An aspartate on a strand of YceD, the large ribosomal RNA subunit accumulation protein, marks the site of interest, where it meets a tyrosine and an arginine of an 88-residue helical minibinder. Nearby, the target's helices present a mix of acidic and nonpolar side chains.

Target: MSQQIVIDSRVFAREAKSLEGELPVAQLTRILDMLADSAGVLKFRIEGSMNLERNRPQLLLQISGVLSVCCQRCLEGVEYPLGINSLLEFVADESELTQEDIEDDSKDFLPVQSEVDVVALIEDEIILDLPSAPRHESCALPETGRDDGSSSPFAVLKGFKGKAS

Starting binder: PSMDEILDALEEALKRAGISEKDLENFREKREQMREYAEKILDMLDKGAGAEPVKKEYKKALPFFSRKVLRNALLFLQKYMMRKRRNQ

In silico complex, binder last:
Amino acid sequence: MSQQIVIDSRVFAREAKSLEGELPVAQLTRILDMLADSAGVLKFRIEGSMNLERNRPQLLLQISGVLSVCCQRCLEGVEYPLGINSLLEFVADESELTQEDIEDDSKDFLPVQSEVDVVALIEDEIILDLPSAPRHESCALPETGRDDGSSSPFAVLKGFKGKAS
Amino acid sequence: PSMDEILDALEEALKRAGISEKDLENFREKREQMREYAEKILDMLDKGAGAEPVKKEYKKALPFFSRKVLRNALLFLQKYMMRKRRNQ
Repeated sequence: MSQQIVIDSRVFAREAKSLEGELPVAQLTRILDMLADSAGVLKFRIEGSMNLERNRPQLLLQISGVLSVCCQRCLEGVEYPLGINSLLEFVADESELTQEDIEDDSKDFLPVQSEVDVVALIEDEIILDLPSAPRHESCALPETGRDDGSSSPFAVLKGFKGKAS
Repeated sequence: PSMDEILDALEEALKRAGISEKDLENFREKREQMREYAEKILDMLDKGAGAEPVKKEYKKALPFFSRKVLRNALLFLQKYMMRKRRNQ
């Protein structure tokens, strides 16, 4: 039975909890239409801690595995390895963010929540990590015709349209 | 389509994603800031930019919109560009 994984950002961080597991790719419902298939699982680990200087909860989110993303050129799957390591810092309100926070490339920010959806967090980090134009390093277009032209179902249709060949 | 048509479609996508009415009202109120975000993101995606420049633009928009709005908008724009490329 699939269960939603929900954590309290403050409790998880203050108690220095950790959680790890596997997430079936099929459960990444927001991104499934970007994938060539939904087989397989990802591994994740979440570690809570406190930024004591700012009194802010933090989560270190680690995601690993491989996605099969639709190749733009050949329409088959491109293996996309995931190696995400994201530091998420929780604030009472985004209005607390300083320019220094916004410019800090080492972390991202969320409002404090009693019910943080772990799958949604994982999806969010994957969405940011995905390439904008996935393609194989090399792939062939489908063979359109060796000299004999016999392998394409559309070769027959072109012949029937009266092109002298 | 125009940016206005894209922003209208984005609003509908945010509604379907369950974005709160407070966030939707803020989206409508700050339409010019959302236009700037969406234009920059689409330009980056069109040029094949990696995750780092996209993340930088997302973080610049954080003072104006919630993370939930910005992440759902990013997803919408990524899917929009993916569909546009497949139809060309």

That aspartate is the target's D108, and the binder faces the site with helices 4 and 5. Every structure, gain, loss and tie described here is computed rather than measured. The starting binder serves as the current lead until a variant outranks it.

## Trial 1: K59R+L75T

On binder helix 4, K59 hydrogen-bonds to the target backbone at D104 and K107. On helix 5, L75 rests against target R30 and I127. Swapping in K59R+L75T is predicted to leave a far weaker binder, so neither edit is kept.

R59 forms a salt bridge with target D105, T75 only grazes the leucine's old partners, and the binder shifts. Lost nonpolar contact is a plausible cause, though this trial alone cannot separate the edits.

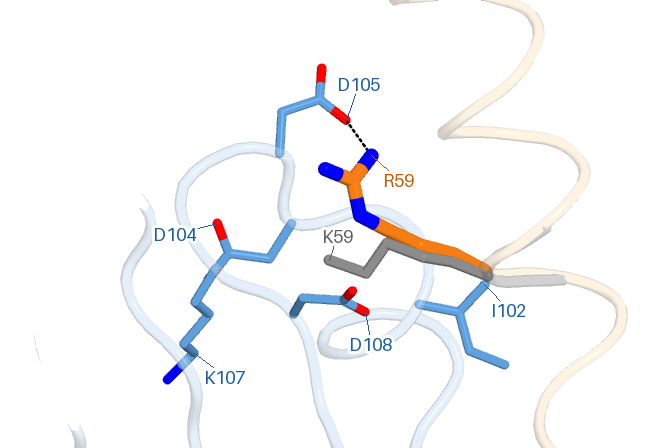
K59R near target D104, D105 and K107, with the old binder overlaid on the new pose, the old side chain gray, the new one orange and target residues blue. Each close-up shows one of several predicted models, with close polar atoms joined by dashes; the text counts only contacts that most of the models share.

## Trial 2: K59R

The binder lysine that bonds to the backbone of target D104 and K107 now changes alone. With K59R, predicted binding holds steady, and the current lead stands.

Arginine keeps those bonds and also touches target D105, so one long basic side chain seems to replace the other well. This points to L75T as the likely source of the loss in trial 1.

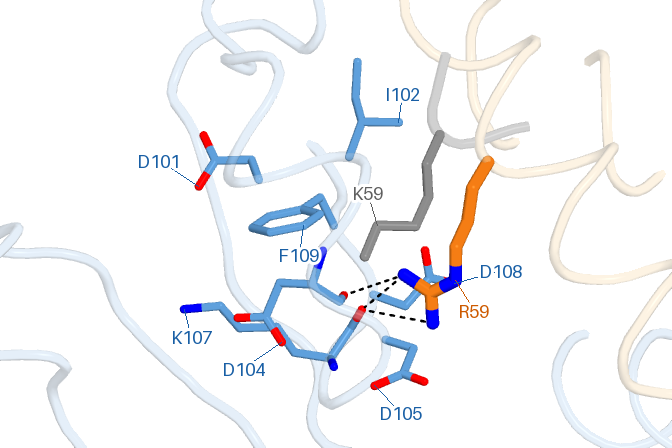
K59R beside target D104, D105 and K107.

## Trial 3: L45E

L45, on binder helix 3, has no stable contact with the target. Should the binder carry L45E, its affinity is expected to fall, so leucine stays.

The glutamate reaches target S132 and hydrogen-bonds to it, which does not explain the loss. One possibility is that a charge is costly so near the nonpolar ring of target P131.

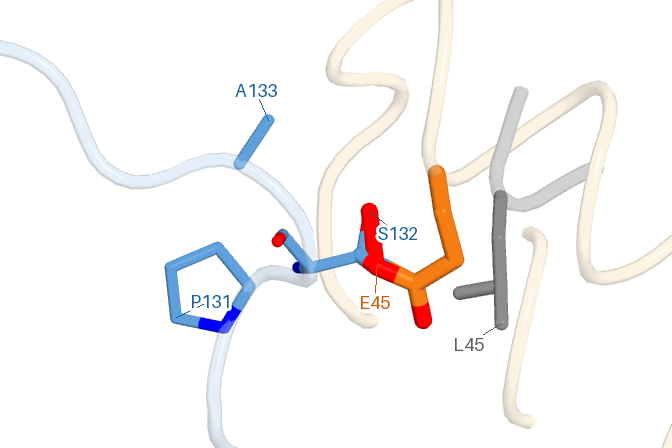
L45E with target P131, S132 and A133.

## Trial 4: M82A

M82, on binder helix 5, lies against target M34. Modelled binding of the M82A variant comes out level with the current lead, which is retained.

Alanine merely brushes target Q72, the pose shifts, and binder R85 loses its own contact with Q72. The methionine's contact appears dispensable.

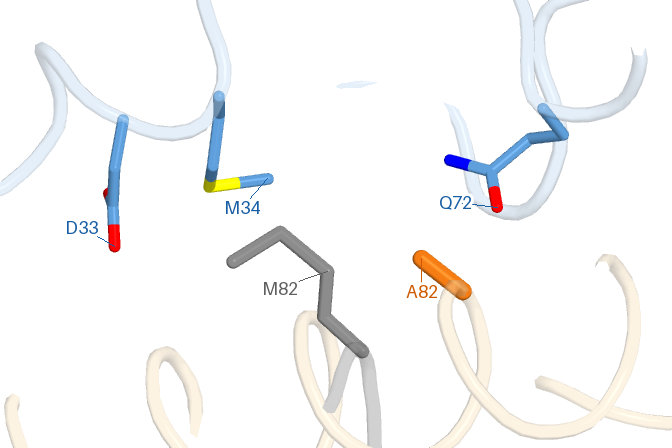
M82A near target D33, M34 and Q72.

## Trial 5: D46E+Q78L

D46, on binder helix 3, makes no lasting target contact. Q78, on helix 5, touches target M34 and hydrogen-bonds to the backbone of target I127. Swapping in D46E+Q78L is predicted to give a far stronger binder, and this variant becomes the current lead.

E46 still has no steady partner, while L78 settles against target L130 and P131. The pose shifts, adding hydrogen bonds from the backbone of binder A51 to target S132 and from binder K59 to the backbone of target I102. Leucine probably suits this nonpolar patch better than a polar amide does, although neither edit is tested alone.

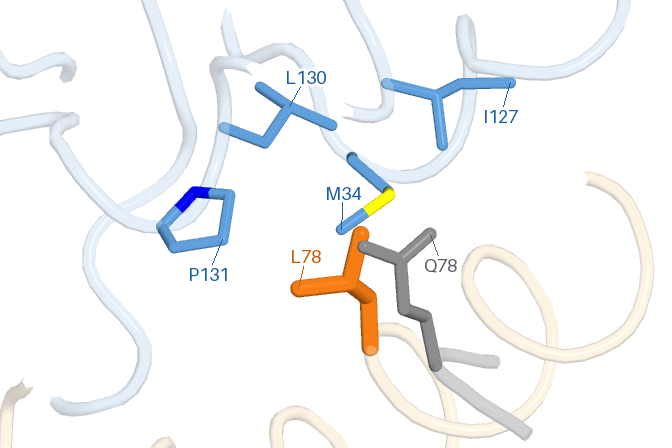
Q78L among target M34, I127, L130 and P131.

## Trial 6: K79R

K79, on binder helix 5, pairs with target D33, touches M34 and bonds to the backbone of R30. With K79R, computed binding is about the same, and the edit is not carried forward.

Arginine gives up M34 but preserves the salt bridge and the backbone bond, which suggests that either basic residue can do the job.

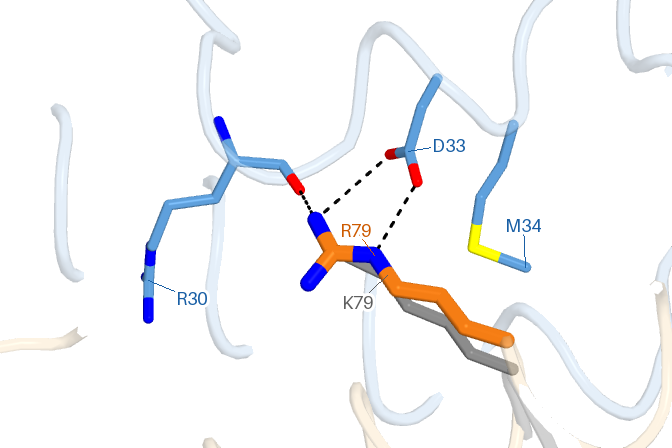
K79R facing target R30, D33 and M34.

## Trial 7: Y58L+K59R

On binder helix 4, Y58 leans on target D108, and K59 bonds to the target backbone at I102, D104 and K107. Should the binder carry Y58L+K59R, its affinity is expected to hold steady. The current lead is unchanged.

L58 only skims target L128, while R59 forms salt bridges with target D105 and D108. In the shifted pose, binder R71 trades its salt bridge to D108 for one to target D124, which binder R67 relinquishes. The rearranged charge pairs may offset what is lost.

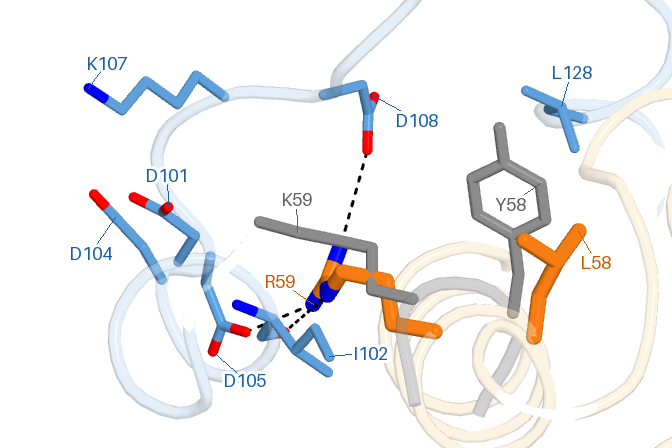
Y58L+K59R with target I102, D105, D108 and L128.

## Trial 8: G48L+L78V

G48, in a binder loop, hardly reaches target R135, and binder L78 sits against target L130 and P131. Modelled binding of the G48L+L78V variant shows a large loss relative to the current lead, so both edits are dropped.

The binder shifts, and its L48 backbone bonds to target S132. V78 makes only glancing contact with target M34 and S132. Valine may be too short for the patch that leucine covers, but replacing a flexible loop glycine could also contribute.

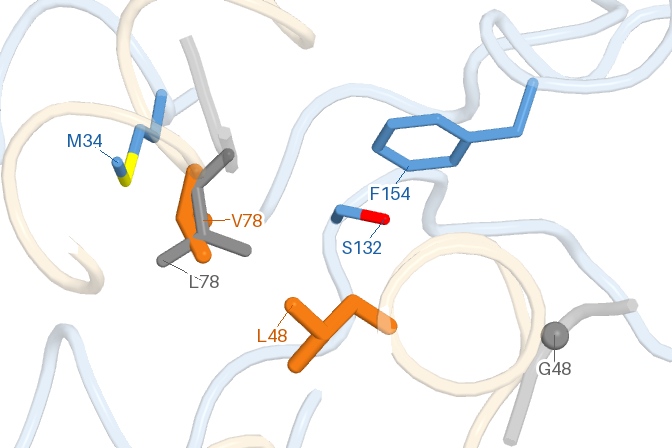
G48L+L78V near target M34, S132 and F154, with the old binder overlaid on the new pose.

## Trial 9: K59N

Binder K59 lies along target I102 and bonds to the backbone there and at D104 and K107. Swapping in K59N is predicted to leave a weaker binder, and lysine stays.

Asparagine makes only faint contact with this stretch of the target. Since arginine is tolerated, the position probably needs reach, positive charge or both.

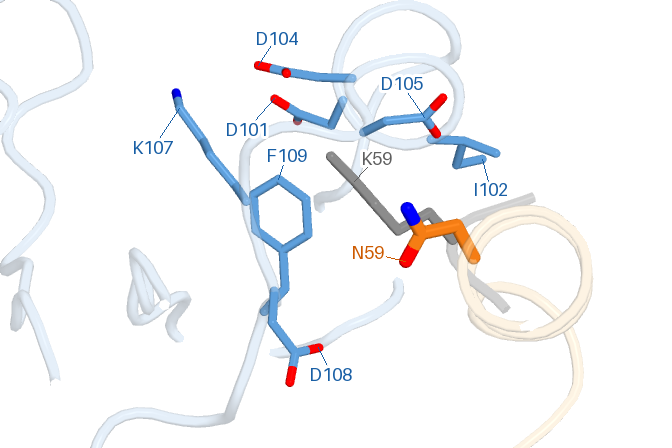
K59N beside target I102, D104, D105 and K107.

## Trial 10: R67Y

R67, on binder helix 5, forms salt bridges with target D108, D124 and E125, touches L110, and bonds through its own backbone to E94. With R67Y, predicted binding holds level, and the current lead keeps its arginine.

Tyrosine lies against target L110, P111 and D124, and hydrogen-bonds to D124. Its broad ring and hydroxyl may compensate for the missing salt bridges.

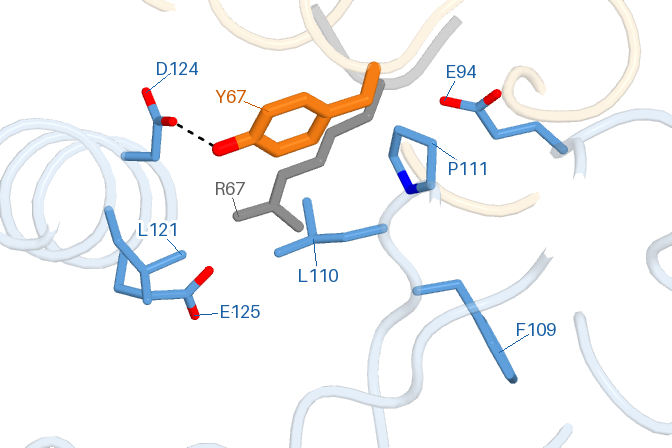
R67Y among target L110, P111, D124 and E125.

## Trial 11: L75F

Binder L75 nestles against target R30 and I127. Should the binder carry L75F, its computed affinity falls, so the edit is set aside.

Phenylalanine keeps those partners and adds target I31, M34 and L130. However, binder K79 loses its bond to the backbone of target R30, and binder K59 its bond to that of I102. The ring may be too bulky to fit without disturbing its neighbours.

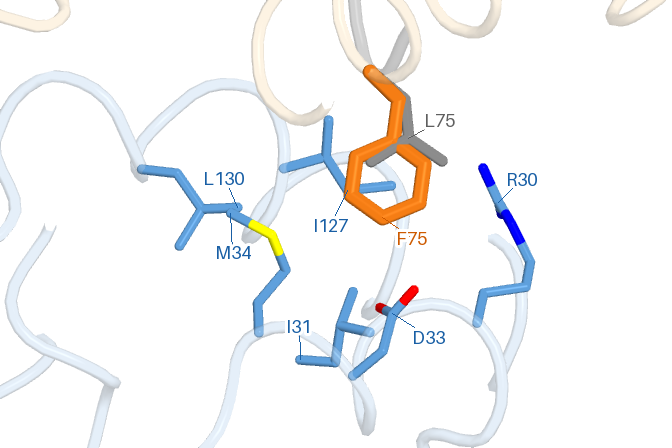
L75F surrounded by target R30, I31, M34, I127 and L130.

## Trial 12: L62R

L62, on binder helix 4, makes a nonpolar contact with target L97. Modelled binding of the L62R variant shows a gain, and it becomes the current lead, carrying D46E+Q78L as well.

Arginine forms salt bridges with target E94 and D108 and hydrogen-bonds to the backbone of F109. A long cation likely makes better use of these acidic surroundings than leucine can.

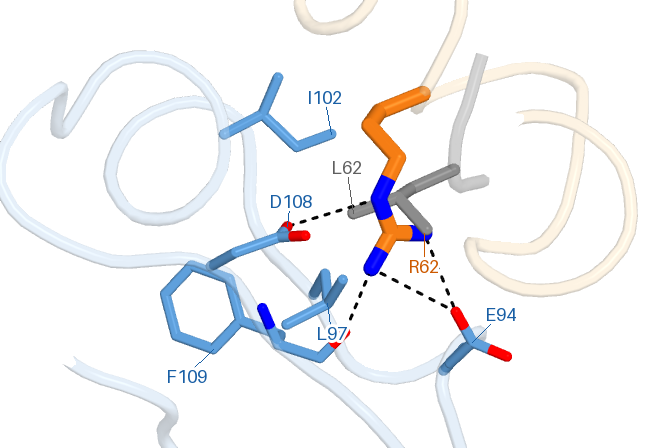
L62R with target E94, L97, D108 and F109.

## Trial 13: S66H

S66, in the binder loop before helix 5, lightly brushes target E94. Swapping in S66H is predicted to leave an equally good binder, so serine stays.

Histidine makes fuller contact with E94. Elsewhere, binder A9, A13 and R16 meet target L157, P153 and S152, respectively. These added contacts apparently contribute little.

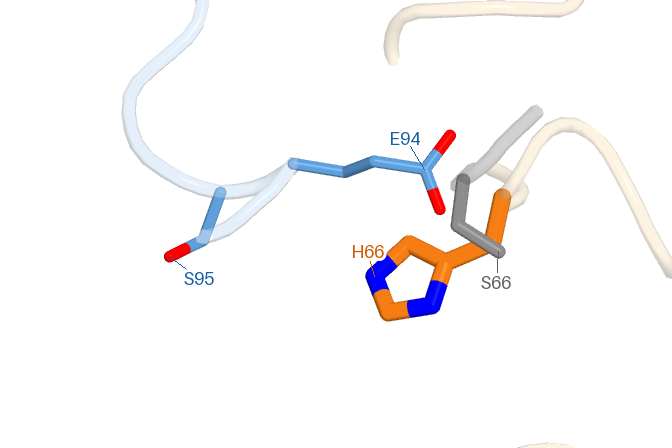
S66H next to target E94 and S95.

## Trial 14: R67L

Binder R67 still pairs with target D108, D124 and E125 and contacts E94 and L110. With R67L, predicted binding weakens sharply, and the edit is rejected.

Leucine finds no stable partner, and the binder adopts a different pose. Given that tyrosine is tolerated in an earlier lead, the need seems to be for a large side chain that can hydrogen-bond to the acidic cluster, with or without a charge.

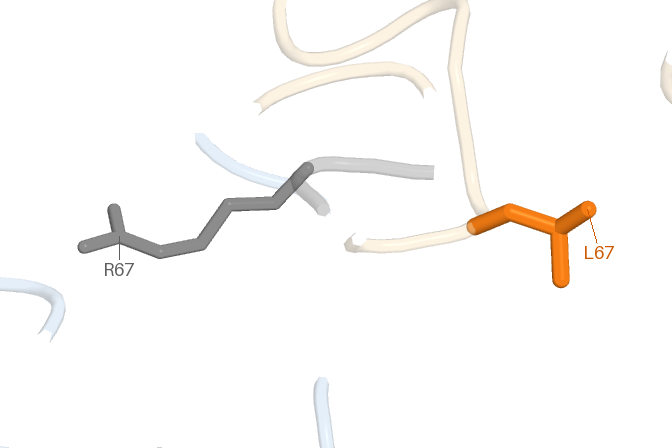
R67L with the old binder overlaid on the new pose and no target residue near enough to draw.

## Trial 15: L75F+R86K

On binder helix 5, L75 contacts target R30 and I127, while R86 touches the target's own L75. Should the binder carry L75F+R86K, its affinity is expected to drop. The current lead stands.

K86 keeps the arginine's contact, and F75 meets target R30, M34 and I127. The pose shifts, binder L74 parts from I127, and binder K79 again loses its bond to R30. The resemblance to trial 11 suggests crowding by phenylalanine, though the effect of R86K alone is unknown.

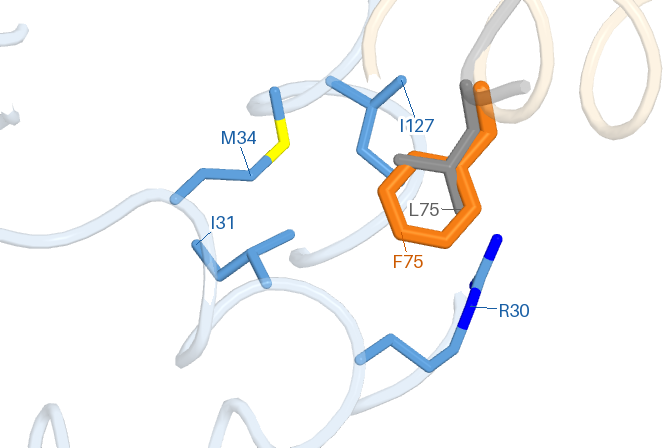
L75F against target R30, I31, M34 and I127.

## Trial 16: S66R

Binder S66 has only its marginal contact with target E94. Modelled binding of the S66R variant falls far below that of the current lead, so serine is retained.

The binder takes a different pose, in which R66 bonds to the backbone of target A92 and V112 and rests on P111. Since histidine is neutral in effect here, arginine's length and charge may favor a competing, poorer arrangement.

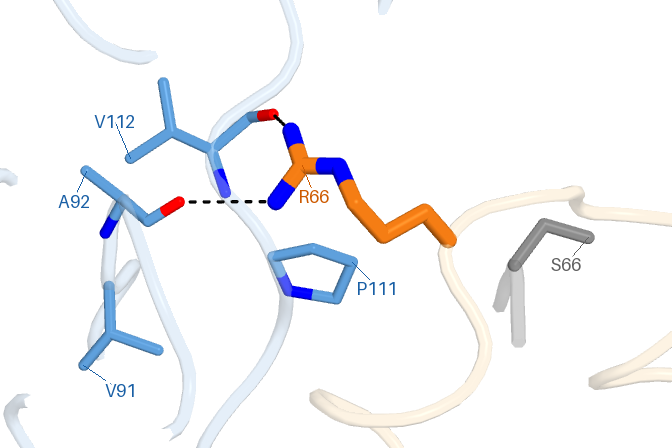
S66R near target V91, A92, P111 and V112, with the old binder overlaid on the new pose.

## The best design and what the target wants

The best design is the trial 12 variant, D46E+L62R+Q78L. It ranks far above the start in predicted binding, and its interface is modelled with confidence.

Final binder: PSMDEILDALEEALKRAGISEKDLENFREKREQMREYAEKILDMLEKGAGAEPVKKEYKKARPFFSRKVLRNALLFLLKYMMRKRRNQ

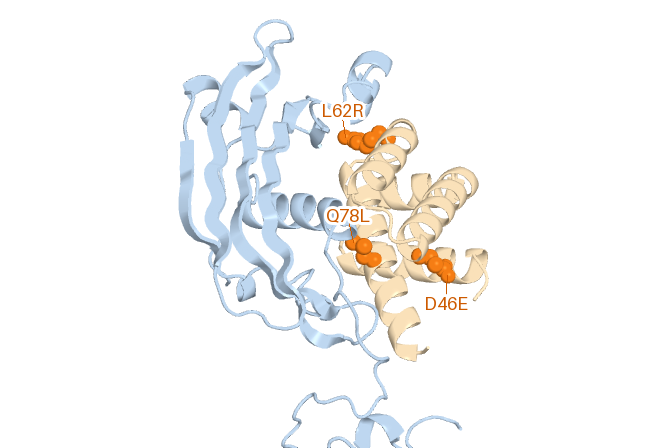
The whole final complex, with the target pale blue, the binder pale orange and the side chains that differ from the start as orange spheres.

The predictions favor long, basic side chains facing the target's acidic region. Binder R62, R67 and R71 converge on target D108 and between them also engage E94, D124 and E125. Tyrosine can stand in at binder position 67. Lysine or arginine serves at position 59, which reaches the target loop around D104, and at position 79, which pairs with target D33.

Across the target's nonpolar stretch from I127 to P131, the predictions favor leucines at binder positions 74, 75 and 78. The evidence is clearest at 75, since 78 changes only alongside other edits and 74 is never varied. Position 82 accepts alanine.

On the binder, the predictions argue against asparagine at 59, leucine at 67, glutamate at 45, arginine at 66 and phenylalanine at 75, and probably against threonine at 75 and valine at 78. Several of these add contacts and still rank lower, so a side chain is best judged by whether its size and chemistry suit the site while preserving the interactions around it.